The target is the putative toxin-antitoxin system toxin component, PIN family, from a Planctomycetota bacterium, possibly just one domain of it.

Target sequence: MNDVRCVVDTNVIIGALLFAESVPGRAFKRALGEGEIIASIEFVEELQRVLNRQKFDRYITLEEREDFLETFVQRVILVAVAESLDVCRDPKDNMVLELAVAGNADTILTGDEDLLALHPFRGIAIARPIDFVGDFQS

Starting minibinder: MLFLDWKKVRKYMKVIGEEGVREFIKESREYLQANPNVTQEEFNEFVDKLFEELKRKYGERRR

This is the structural model for those sequences.
Amino acid sequence: MNDVRCVVDTNVIIGALLFAESVPGRAFKRALGEGEIIASIEFVEELQRVLNRQKFDRYITLEEREDFLETFVQRVILVAVAESLDVCRDPKDNMVLELAVAGNADTILTGDEDLLALHPFRGIAIARPIDFVGDFQS
Amino acid sequence: MLFLDWKKVRKYMKVIGEEGVREFIKESREYLQANPNVTQEEFNEFVDKLFEELKRKYGERRR
Repeated sequence: MNDVRCVVDTNVIIGALLFAESVPGRAFKRALGEGEIIASIEFVEELQRVLNRQKFDRYITLEEREDFLETFVQRVILVAVAESLDVCRDPKDNMVLELAVAGNADTILTGDEDLLALHPFRGIAIARPIDFVGDFQS
Repeated sequence: MLFLDWKKVRKYMKVIGEEGVREFIKESREYLQANPNVTQEEFNEFVDKLFEELKRKYGERRR
């Protein structure tokens, strides 16, 4: 059995929520179905903040956002973060790395070039969603 | 690796608000840095005590 422990960047999760059949959507479904997703309190707080942006009000009700967040946190493993990292200029990227280290993640799924440039980070793979799903469609 | 119970965390997050959550994150991180060999059971006790303290600090209604 090959349980891949993943950190899925917030933008990938948002893409999956809005566009379930997209590459982010398929990557998110695969991580949930074939592996484990981890999160931290900081990560959940950031996800909630992004989900509550006014630009989504016309597409997603507050109830739908709350339901998604509920389902997400019930499906993931919540880990405590101890180590503080100052690798990236963006604190949000450092939060993702801190989570991945704390949870002994195998992979971080992201489209962020600053994170991708760090691959591999302490033995943790950093990959784009498309590389995670292995899409060969022509 | 140390785990958190999401049902418990979520319950307290609703009561203590954003500022209380931020303080929880800060205090728990400092605790873990000061106590690198803490067990899951010891950490759970710390978390319970901290959430109750934050509930008193941020959950109290003014009249």

Every structure and binding outcome here came from computation, and none was measured in an experiment.

The first step combined L4H and F43Y. Binder L4 lay against target I41, L78 and A80, with a backbone hydrogen bond to L78, while binder F43 touched A80. The modelled interaction got stronger, making this the working design. Both new residues kept the old contacts. Nearby, binder W6 traded target V44 for Q74, R10 reached V73 and M13 reached V44. A better seating of the first helix may explain the gain, but neither replacement was isolated.

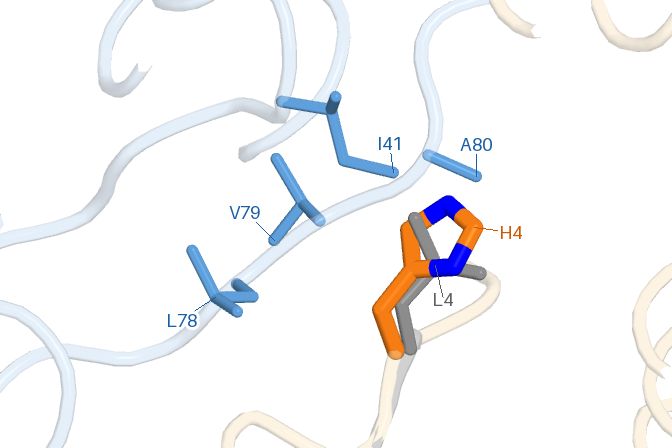
L4H beside target I41, L78, V79 and A80, with the old side chain gray, the new one orange and target residues blue, as in all the close-ups. Each close-up shows one of several predicted models, with close polar atoms joined by dashes; the text follows the consensus of the predictions, so the two can differ.

Next came K14R with R29L. Binder K14 formed salt bridges with target E66 and E70. Binder R29 bridged to E42 and E98, touched A82 and hydrogen-bonded to S84. The pair was predicted to diminish binding sharply, and the binder could no longer be placed reliably. Leucine offers neither charge nor side-chain hydrogen bonds to that acidic patch, making it the likelier cause.

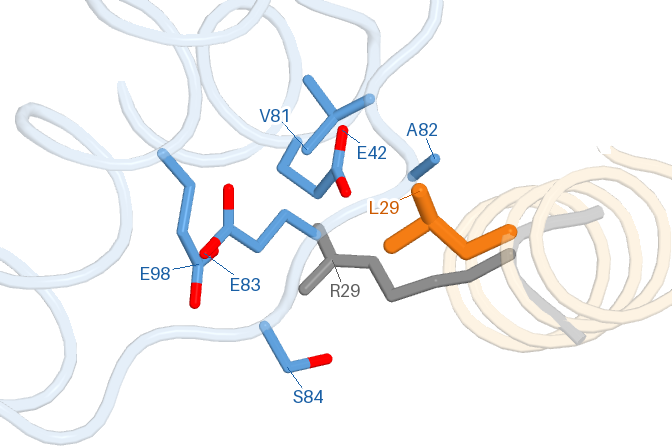
R29L overlaid on the earlier pose, near target E42, A82, S84 and E98.

R29Y and L32I again changed that arginine, along with binder L32, which rested on target A82. This was expected to reduce affinity greatly, and no dependable binding mode emerged. Tyrosine can hydrogen-bond but cannot form arginine's salt bridges, although the branched isoleucine may also have fitted poorly.

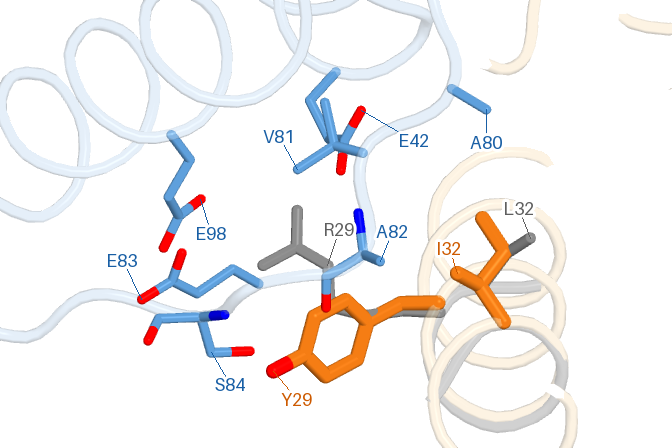
R29Y and L32I laid onto the earlier pose, with target E42, A82, S84 and E98.

The fourth step paired M13H with L32K. Binder M13 sat against target V44 and E45, and L32 against A82. The modelled interaction became much weaker. The binder adopted a different pose, with H13 on target I41, L78, V79 and A80, and K32 in a salt bridge with E70. Making two nonpolar contact residues more polar probably undermined the original arrangement.

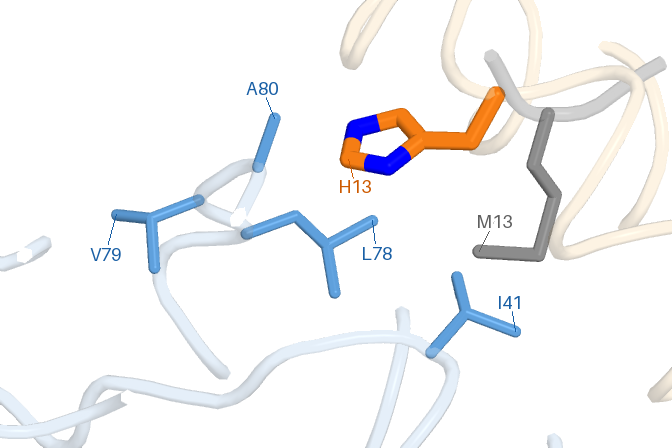
M13H near target I41, L78, V79 and A80, with the old binder laid onto the new pose.

K14R returned alongside R29I, changing the binder's links to target E66 and E70 and to E42, A82, S84 and E98. This was expected to hurt badly, and the binder's placement was again uncertain. Three uncharged substitutes for R29 had now fared alike, one without K14R, which pointed to the lost arginine as the common cause.

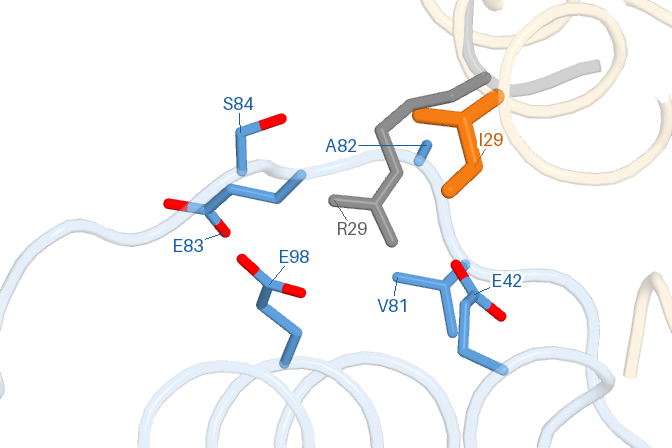
R29I superimposed on the earlier pose, among target E42, A82, S84 and E98.

F3L and M13Y followed. Binder F3 covered target I77 and V79, while M13 touched V44 and E45. Predicted binding diminished steeply. L3 kept the same partners, and Y13 stayed on E45 and hydrogen-bonded to Q48 but left V44. Binder R10 lost target Q48 and L69, and V9 lost L78. The bulky tyrosine may have disturbed the first helix, though the smaller L3 could also have buried less surface.

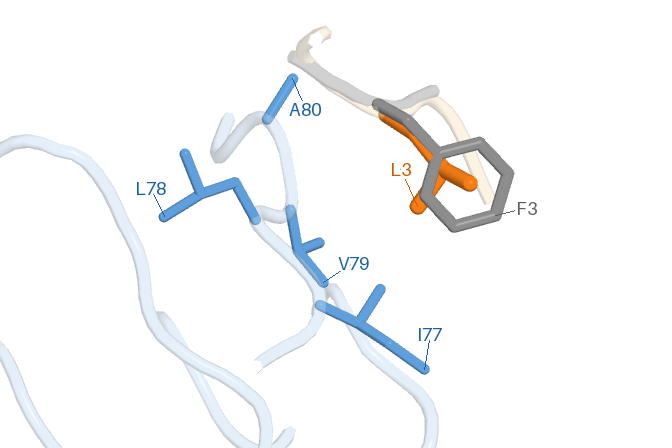
F3L against target I77, L78, V79 and A80.

The seventh step made L2F and V21L. Binder L2 had a backbone hydrogen bond with target A80, and V21 touched E45. A large reduction in affinity was expected. F2 kept the backbone bond, while L21 contacted I41 instead of E45. Binder W6 moved from target Q74 back to V44, and R10 lost Q48 and L69. The larger leucine may have nudged the helices, but the contacts did not settle which replacement mattered.

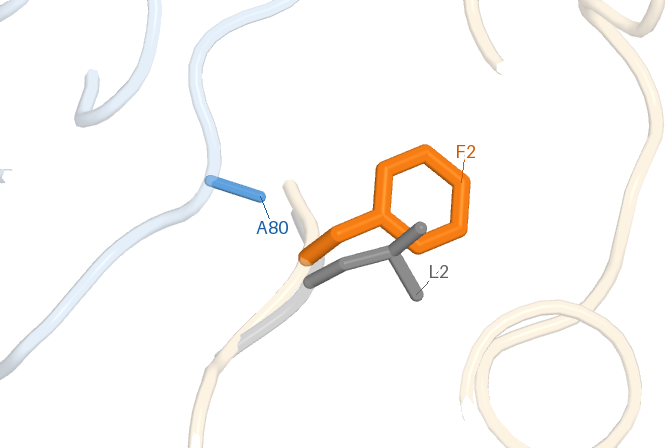
L2F next to target A80.

W6I was then tried with E18K. Binder W6 touched target V73 and Q74, while E18 made a salt bridge with R49 but sat near the like-charged E45. Predicted affinity was about unchanged, and the working design stayed. I6 contacted V73 and L78, and K18 only grazed E45. Binder M13 gained target I41, while R10 lost Q48 and L69. Removing a repulsion may have offset losing a salt bridge, and tryptophan seemed dispensable at position 6.

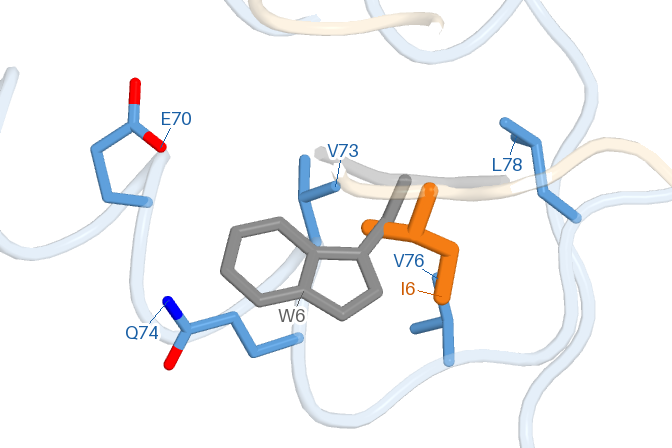
W6I with target V73, Q74, V76 and L78.

The ninth step combined R10Q, M13Q, E18T and I25V. Binder R10 bridged to target E66 and E70, hydrogen-bonded to Q48 and lay along L69, E70 and V73. M13 touched V44 and E45, E18 paired with R49, and I25 touched I41 and E42. The modelled interaction got far weaker, and the pose shifted. Q10 and T18 had no consistent partners, Q13 merely brushed target V73 and L78, and V25 brushed I41 and L78. Binder V9 lost target L78, and K14 lost E66. Probably too much of the helical contact surface had gone at once.

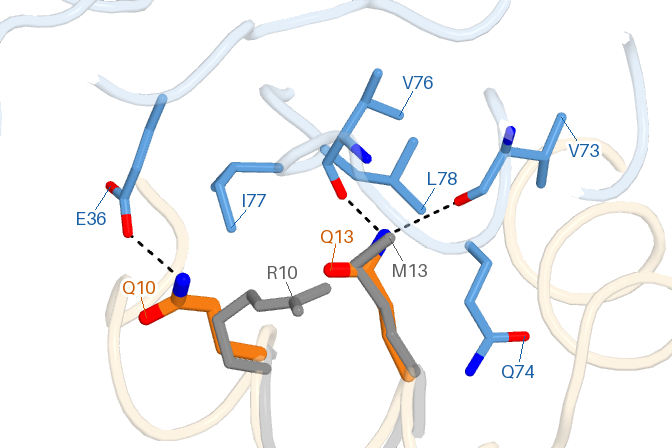
R10Q and M13Q near target V73, Q74 and L78, with the old binder overlaid on the new pose.

L2F and R10Q were next paired, changing the binder residue backbone-bonded to target A80 and the arginine spanning Q48, E66, L69, E70 and V73. They were predicted to diminish binding severely. F2 kept its backbone bond, but Q10 hardly reached E70. Binder M13 lost target V44, K14 lost E66, and W6 swapped Q74 for V44. Glutamine apparently supplied neither the charge nor the bulk to hold this patch, though F2 may have shared the blame.

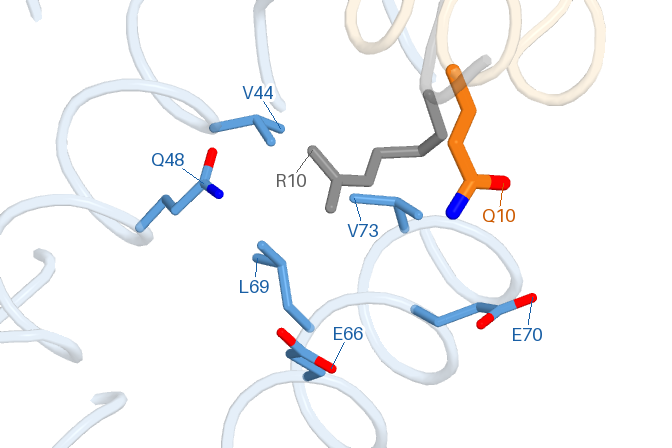
R10Q facing target Q48, E66, L69, E70 and V73.

The eleventh step made L2Q, M13L, E18N and I25V. The old binder residues contacted, respectively, target A80, V44 and E45, R49, and I41 and E42. This was expected to hurt greatly, and no trustworthy complex was obtained. With no new contacts to inspect, the cause remained unclear, although this was another poor result involving the loss of M13.

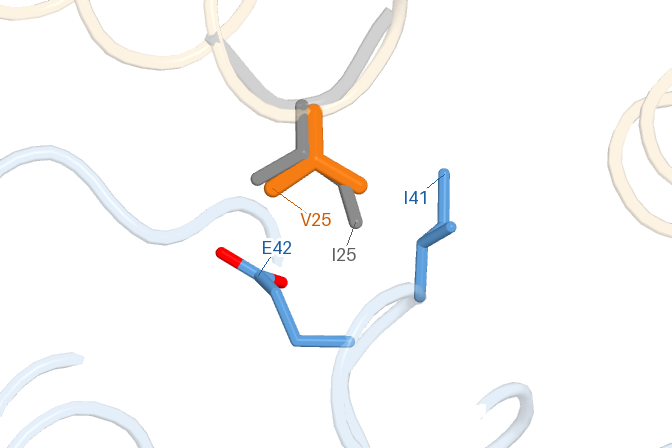
I25V placed on the earlier pose, beside target I41 and E42.

Then came W6K with R10W. Binder W6 lay on target V73 and Q74, while R10 bonded to Q48, E66 and E70 and touched L69 and V73. The pair was expected to enhance affinity and became the working design. K6 kept both contacts and added hydrogen bonds to the backbone of target Q74 and V76. W10 spread across E66, L69, E70 and V73. Binder M13 gained target I41, R22 bridged to E45 and Q33 bonded to S84, while K14 lost E70.

Lysine suits exposed backbone carbonyls at the end of a helix, and tryptophan can cover both nonpolar residues and the carbon stems of glutamates. Since Q10 had fared poorly, broad coverage may matter more than charge at position 10, though the two replacements were not separated.

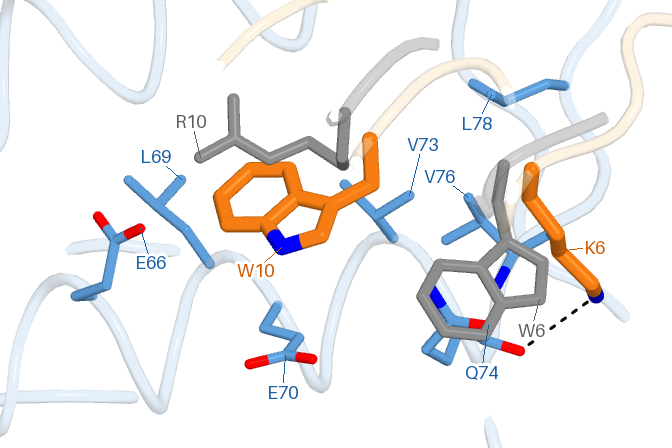
R10W and W6K against target E66, L69, E70, V73, Q74 and V76.

K6T and V9A were applied to that design. Binder K6 touched target V73 and Q74 and bonded to the Q74 and V76 backbone, while V9 lay on I41 and L78. The modelled interaction held about level, so neither was kept. T6 contacted L78, and A9 only skimmed I41 and L78. Binder W10 exchanged target E66 for V44, and R22 lost E45. The lysine's hydrogen bonds therefore seemed optional, and position 9 appeared to tolerate a small residue.

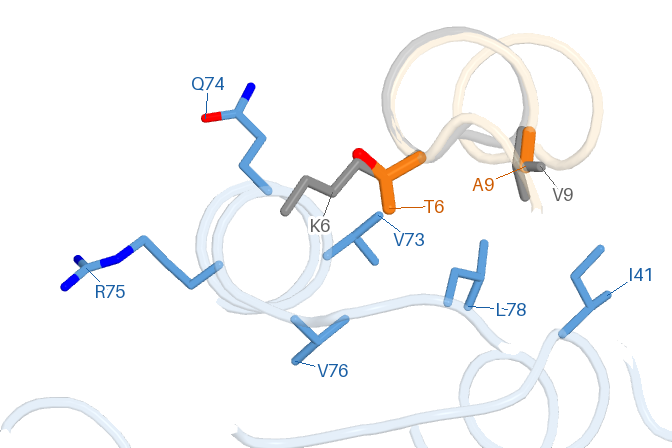
K6T and V9A near target I41, V73, Q74, V76 and L78.

The fourteenth step introduced M1T, L2I, H4V and L32W. Binder M1 touched target V79 and G103, L2 was backbone-bonded to A80, H4 engaged I41, L78 and A80, and L32 touched A82. Affinity was expected to fall substantially. Yet the backbone bonds survived, T1 traded G103 for a hydrogen bond to N104, I2 added side contact with A80, V4 added V79, and W32 covered A80, V81 and A82. Binder M13 lost target I41, and Q33 lost S84. These contacts did not readily explain the drop.

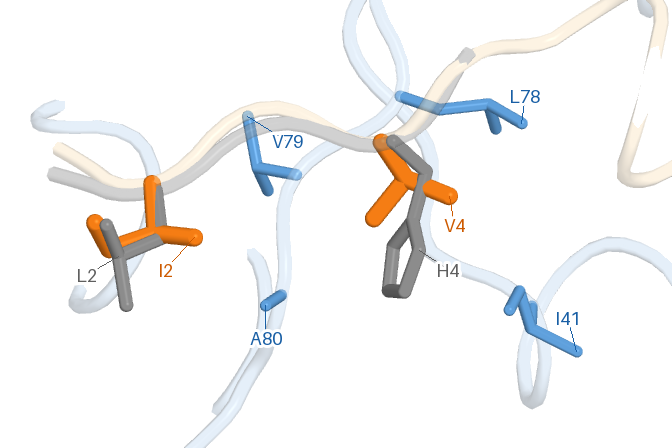
H4V and L2I alongside target I41, L78, V79 and A80.

V9A, I25V, S28E and Y43F came next. Binder V9 touched target I41 and L78, I25 touched I41 and E42, S28 had no regular partner, and Y43 touched A80. The set was predicted to boost binding and became the working design. A9 kept I41, V25 kept E42, E28 lightly touched A80 and V81, and the restored F43 stayed on A80. Binder W10 gained target V44 and E18 lay against E45, while R22 lost its bridge to E45. Smaller side chains around I41 may have let the helices settle closer. However, V9A and I25V had both appeared without a predicted gain, so no single replacement could be credited.

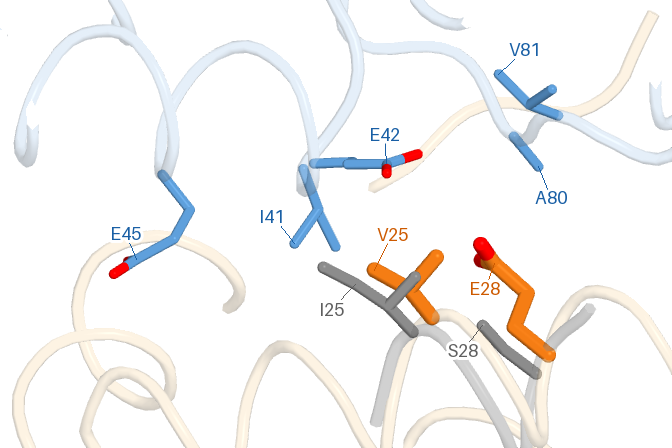
I25V and S28E near target I41, E42, E45, A80 and V81.

Another step combined L2F, F24M, R29K and F43L. Binder L2 was backbone-bonded to target A80, F24 touched I41, R29 engaged E42, A82, S84 and E98, and F43 touched A80. The modelled interaction weakened drastically, leaving no reliable pose. Lysine keeps the charge but may not reproduce arginine's branched hydrogen bonding. Losing two aromatic rings or adding F2 could also have been responsible.

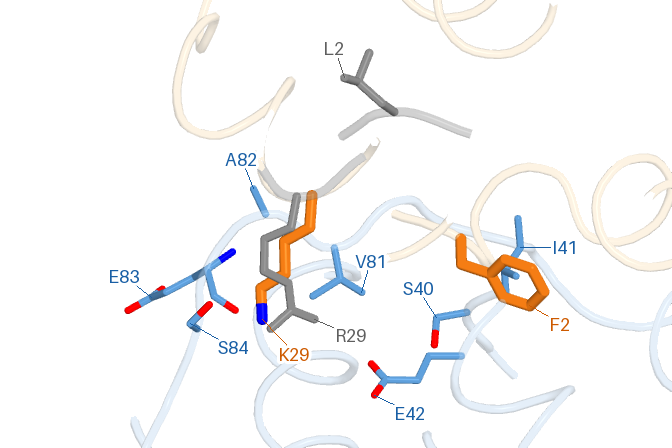
R29K and L2F overlaid on the earlier pose, with target I41, E42, A82 and S84.

The best design overall came from step fifteen and differed from the start by L4H, W6K, V9A, R10W, I25V and S28E. Its interface was confidently modelled, and its predicted binding was far stronger than the starting design's.

Final sequence: MLFHDKKKAWKYMKVIGEEGVREFVKEEREYLQANPNVTQEEFNEFVDKLFEELKRKYGERRR

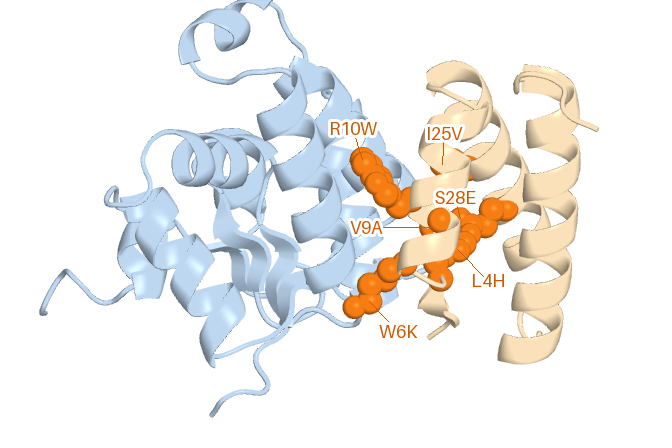
The final complex, with the target pale blue, the binder pale orange and side chains that differ from the start as orange spheres.

For this target, the predictions favored a binder strand whose positions 2 and 4 paired by backbone with target A80 and L78, with F3 over I77 and V79 and histidine accepted at position 4. On the first helix, they favored a large side chain at position 10, with tryptophan covering target V44, L69, V73 and the neighboring glutamates in the best design. Flexible, nonpolar M13 lay over target I41, V44 and E45, and K14 paired with E66. Further along, they favored arginine at binder position 29 for target E42, E98 and S84, with L32 on A82, F24 on I41 and F43 on A80. Binder positions 6 and 18 seemed more permissive, and 9 and 25 accepted smaller nonpolar residues.

The predictions argued against glutamine at position 10 and against replacing binder L2, M13, R29 or L32. Every design that did so was predicted to bind much more weakly, although each carried more than one replacement, so these warnings are inferences from recurring patterns.